The target was the lipoyl-binding domain-containing protein from Pseudomonas syringae.

Target sequence: MSLNAAGPASESAGPSEAVDPQAVLTPVAGSLHTWVVEDGESVSAGQVIAVVEAMKMETSVLAPCAGDVNITQPAGTYLEAGSLIGRIKTVN

Starting nanobody, numbered sequentially along the chain: QVQLQESGGGLVQAGGSLRLSCAASGNIFNVIADGWYRQAPGKEREFVAGILSSGSTNYADSVKGRFTISRDNAKNTVYLQMNSLKPEDTAVYYCAVVLQRRGSRYGFDRYWGQGTQVTVSS

Nothing was measured in a lab: every structure was computed, and each effect was judged from a model's assessment of the interface.

The first round tried L52T+N58R in the binder's CDR2, and with both in the sequence, predicted affinity was much lower. L52 had rested against target S60, while N58 had hydrogen-bonded to the backbone of target G46 and leaned on V48 and L62. The variant could not be placed reliably. A smaller side chain at 52 or a long, charged one at 58 might have spoiled the fit, and the starting design remained the template.

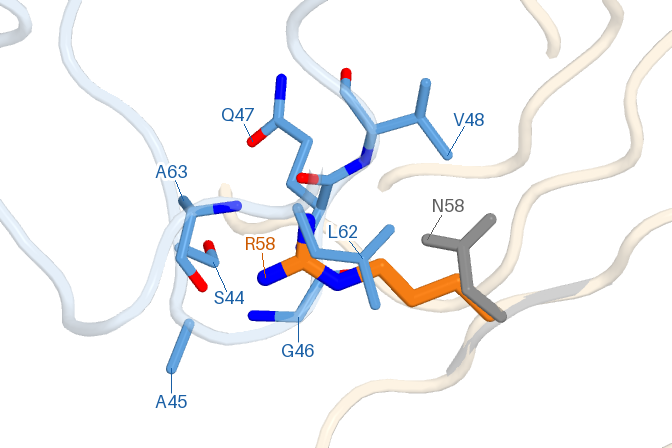
N58R, overlaid on the template's pose near target G46, V48 and L62, with the old side chain gray, the new one orange and target residues blue. These views use one predicted model apiece and draw its polar contacts as dashes; only those that persist from model to model count as bonds in the text.

Round two tried I32L in CDR1, and modeling suggested that the binder lost affinity. I32 had sat against target T34. Leucine is equally large but branches farther from the backbone, which may have altered that fit, though the variant's pose was too uncertain to tell. The template kept I32.

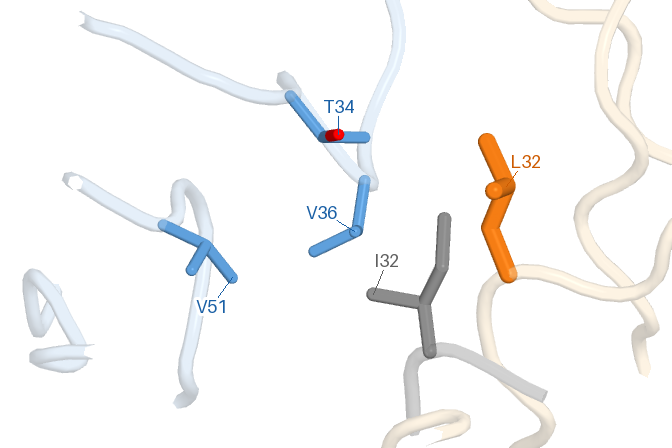
I32L beside target T34, V36 and V51.

In round three, the N58Y variant, modelled with the target, was seemingly a weaker binder. No dependable pose emerged to replace asparagine's contacts with target G46, V48 and L62. An aromatic ring may have been too bulky for that spot, and it was not kept.

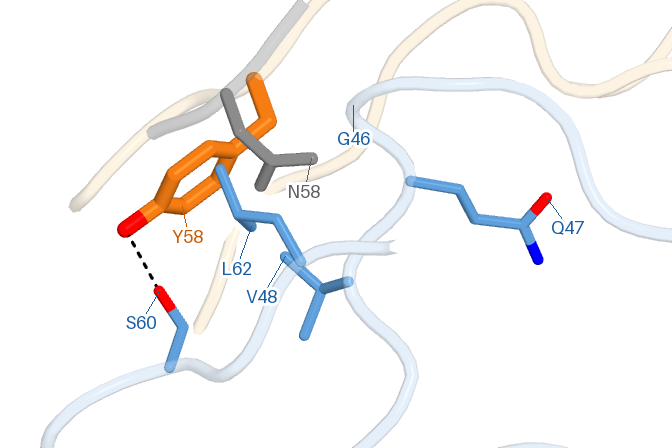
N58Y with target G46, V48, S60 and L62.

Once N58E was in the sequence in round four, predicted affinity was far lower. Again the model found no convincing placement. Glutamate adds a negative charge and reaches one carbon farther than asparagine, and either could have upset the fit beside target V48 and L62. N58 stayed.

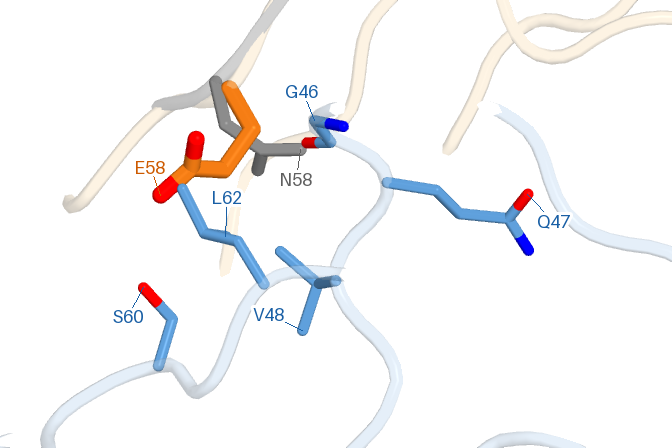
N58E, overlaid on the template's pose near target G46, V48 and L62.

Round five combined S53G+N58Y, and modeling suggested a loss of affinity. Glycine removed the binder hydroxyl that had hydrogen-bonded to target E58, and the pose became uncertain. Since N58Y had already done similar harm alone, this said little about glycine. The template was unchanged.

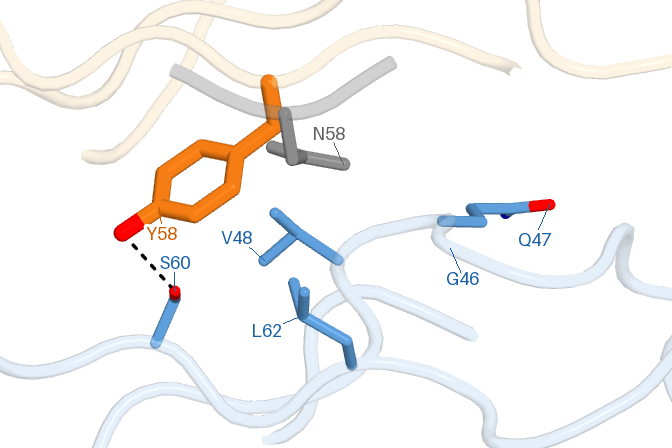
N58Y, from S53G+N58Y, among target G46, V48, S60 and L62.

The I32L+A33L variant of round six was seemingly a stronger binder in the model. L32 lay against target T34, as isoleucine had. Binder A33 had made no steady contact, but leucine there reached target V36 and V48. Elsewhere, binder F108 left target T34, and binder R110 lost its hydrogen bond to the V36 backbone.

Because I32L alone had been unfavorable, the gain probably came from L33 covering those hydrophobic valines, possibly in cooperation with L32. The pair entered the template.

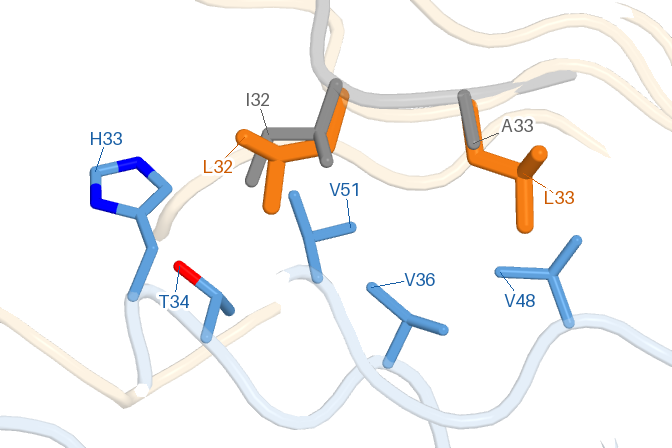
I32L+A33L facing target T34, V36, V48 and V51.

With S53A in the sequence in round seven, predicted affinity was about the same. The binder's serine had hydrogen-bonded to target E58, whereas alanine only grazed it. That bond apparently added little, perhaps because water can satisfy such polar groups equally well. The template retained S53.

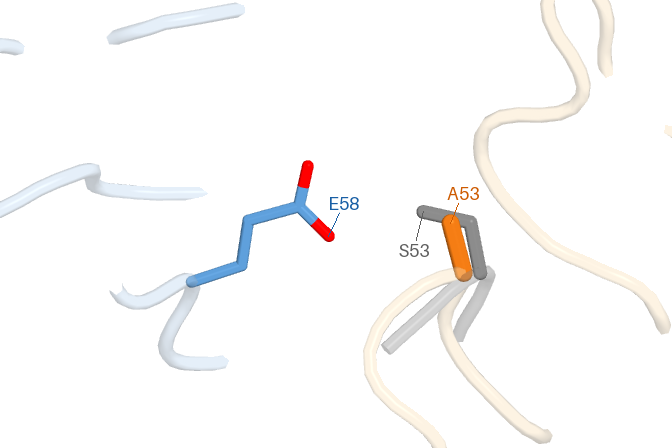
S53A next to target E58.

Round eight tried N58M+Y106V, and modeling suggested that affinity fell. In the current template, N58 touched target V48 and L62, but methionine kept only V48. In CDR3, valine preserved tyrosine's contact with target A75, though with less surface to offer. Binder R110 regained its bond to the target V36 backbone, which evidently did not compensate. Either substitution could have caused the loss, and both were dropped.

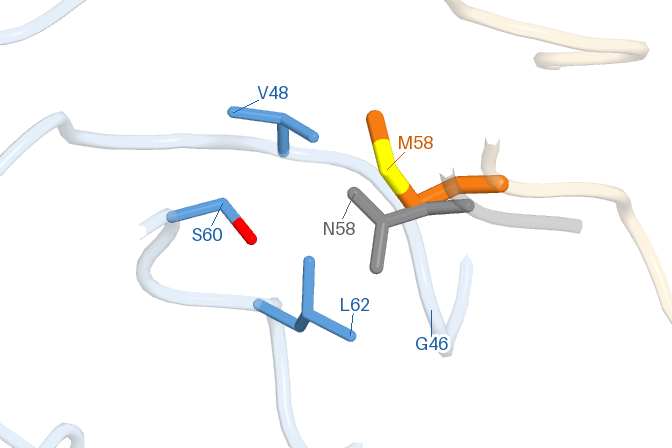
N58M near target G46, V48, S60 and L62.

In round nine, the modelled L33G+S53D variant appeared to be a much weaker binder. It had no trustworthy pose. Glycine removed the side chain covering target V36 and V48, while aspartate put a negative charge where serine had bonded to the acidic target E58. Lost hydrophobic contact and charge repulsion were both plausible causes, and neither substitution was carried forward.

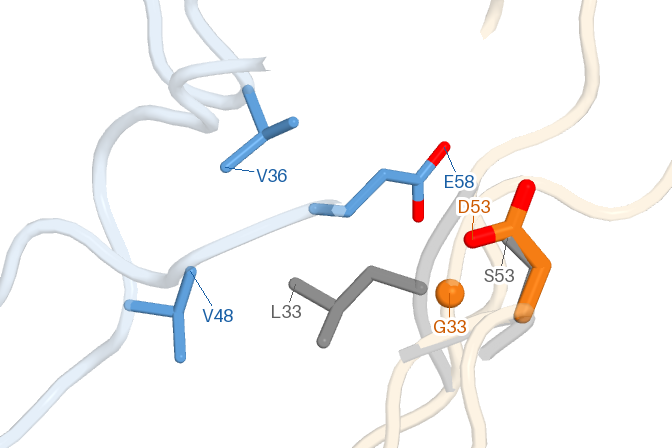
L33G+S53D, overlaid on the template's pose beside target V36, V48 and E58.

Once round ten's N58D+R110K was in the sequence, predicted affinity was much higher. Binder D58 kept asparagine's contacts with target V48 and L62 and added a hydrogen bond to S60. In CDR3, K110 preserved arginine's salt bridge with target E41 and also bonded to the V36 backbone. Framework residue F47 of the binder gained contact with target V48.

Both substitutions were conservative in shape, so they may have refined the polar contacts without disturbing the packing. Aspartate's presence here hinted that glutamate's earlier problem was length more than charge, although the surrounding sequence had also changed. The credit could not be divided, and both joined the template.

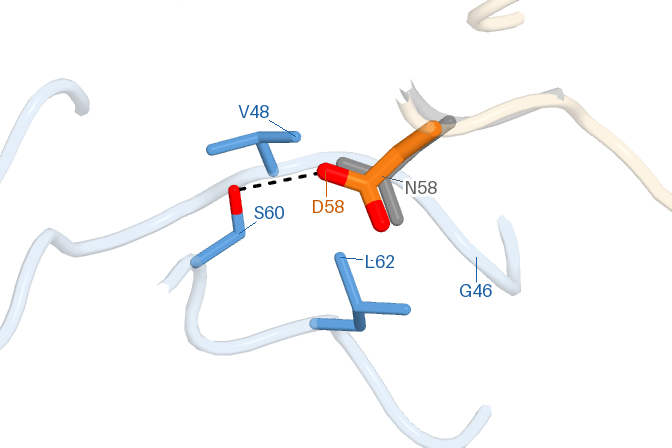
N58D with target G46, V48, S60 and L62.

Round eleven tried Y106R+K110Q, and modeling suggested a large loss of affinity. Y106 had lain against target A75 and G76, small residues that suit a flat ring, and K110 had engaged target E41 and the V36 backbone. Arginine removed the ring, and neutral glutamine could not form a salt bridge. With no reliable pose to separate these explanations, both substitutions were set aside.

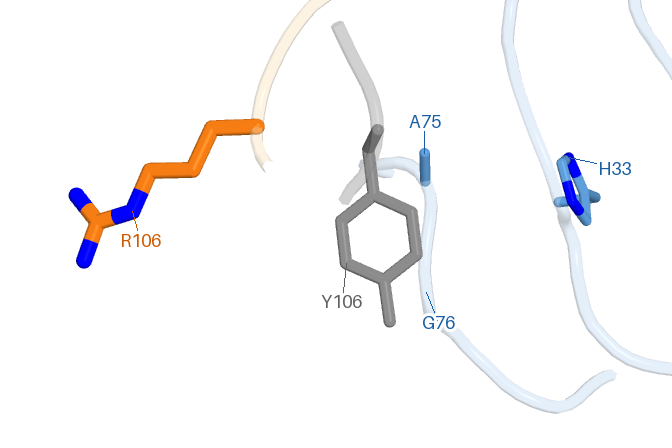
Y106R, overlaid on the template's pose near target H33, A75 and G76.

The Q100R variant of round twelve was seemingly a stronger binder when modelled. This CDR3 glutamine had made no lasting contact, whereas arginine hydrogen-bonded to target T34 and the backbone of target H33. Its longer reach and hydrogen-donating tip probably let an idle position extend the interface. R100 became part of the template.

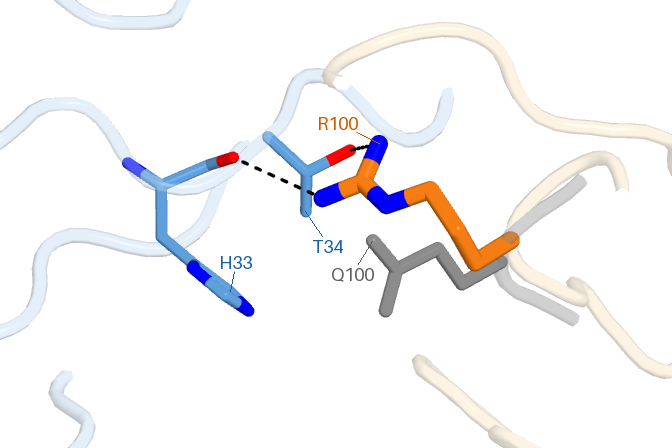
Q100R alongside target H33 and T34.

With K110L in the sequence in round thirteen, predicted affinity was far lower. Leucine could supply neither lysine's salt bridge to target E41 nor its hydrogen bond to the V36 backbone, and the model no longer settled on a pose. This single substitution supported the idea that the site favored a positive charge, consistent with the earlier result involving glutamine. K110 stayed.

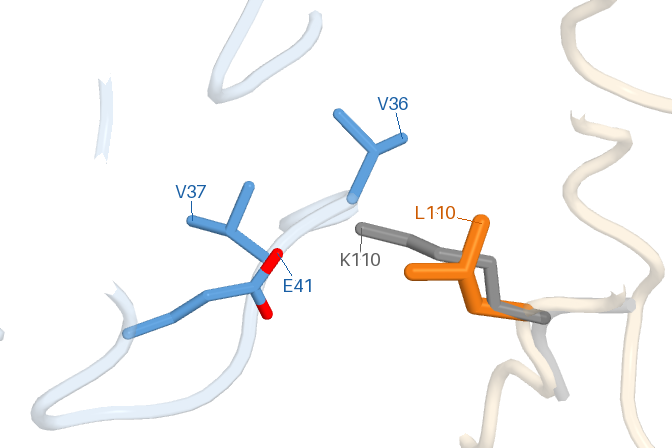
K110L, overlaid on the template's pose near target V36, V37 and E41.

Round fourteen paired L52M+F108R, and modeling suggested that the binder lost much of its affinity. L52, by now against target V51 and E58, gave way to a methionine that also touched T59 and S60. F108 had covered target W35, V36, V37 and E38, but arginine held only W35 and V36, with a hydrogen bond to the W35 backbone.

Binder R100 traded its earlier bonds for a different one to target H33, and binder F47 left target V48. Losing the ring's broad coverage was a plausible cause, but methionine could not be cleared. Neither was kept.

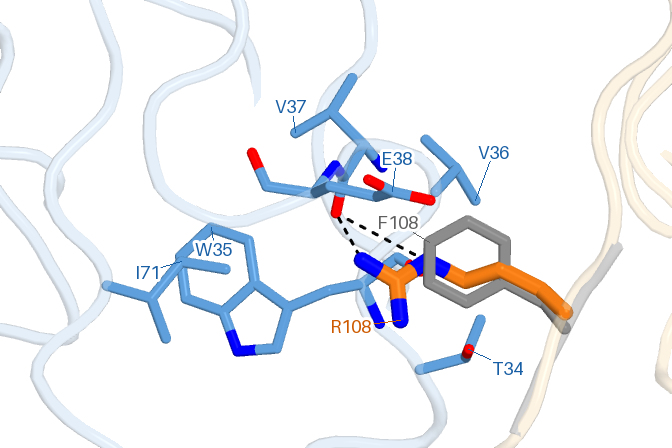
F108R beside target W35, V36, V37 and E38.

In round fifteen, the modelled S53N variant was seemingly little different as a binder. Asparagine merely brushed target E58 in place of serine's hydrogen bond. As with alanine, the bond looked dispensable, and the template stayed as it was.

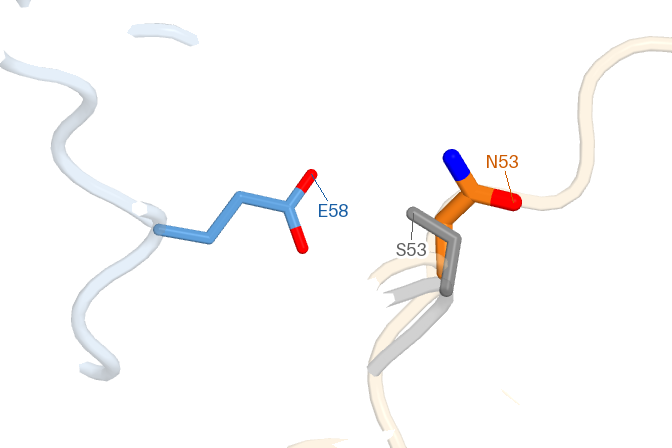
S53N next to target E58.

Once L52M+D58G was in the sequence in round sixteen, predicted affinity was much lower. Methionine kept target V51 and exchanged E58 for V48 and S60. Glycine gave up aspartate's contacts with target V48, L62 and S60 and scarcely reached G46. Binder L32 also left target T34, F47 left V48, and R100 lost its bond to the target H33 backbone, suggesting a wider loosening. Removing the side chain at binder position 58 could explain this, but L52M was never tested alone. Both were discarded.

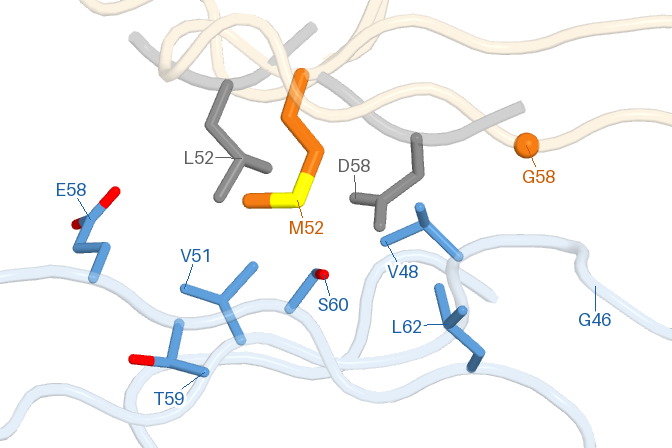
L52M+D58G among target G46, V48, V51, E58, S60 and L62.

The best design overall was the template from round twelve, carrying I32L+A33L+N58D+Q100R+R110K. It had a confidently modelled interface and was predicted to bind far better than the starting nanobody.

Its sequence: QVQLQESGGGLVQAGGSLRLSCAASGNIFNVLLDGWYRQAPGKEREFVAGILSSGSTDYADSVKGRFTISRDNAKNTVYLQMNSLKPEDTAVYYCAVVLRRRGSRYGFDKYWGQGTQVTVSS

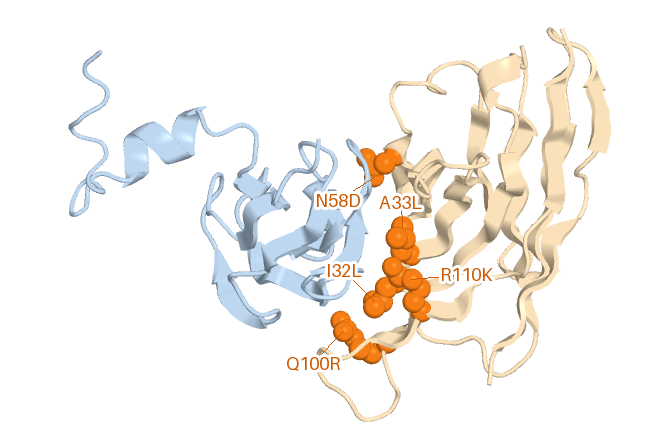
The whole final complex, with the target pale blue, the binder pale orange and side chains that differ from the start as orange spheres.

For this target, the predictions favored hydrophobic cover over V36 and V48, supplied by binder L33 with V98 and F47 alongside, and accompanied by L32 against target T34. The best design also kept leucine at binder position 52 against target V51, and aromatic rings at 108, over target W35 to E38, and at 106, over A75 and G76. Support for those choices was less direct, since they were only replaced in pairs.

Around that packing, the predictions favored well-placed polar groups on the binder: arginine at 100 for target H33 and T34, a positive charge at 110 for target E41, and a short polar side chain at 58 near target S60. The best combination had D58 with K110. Binder position 53 tolerated serine, alanine or asparagine. The predictions argued against a neutral residue at 110, a long or bulky one at 58 and, more tentatively, glycine at 33 or 58 or an acid at 53 facing target E58.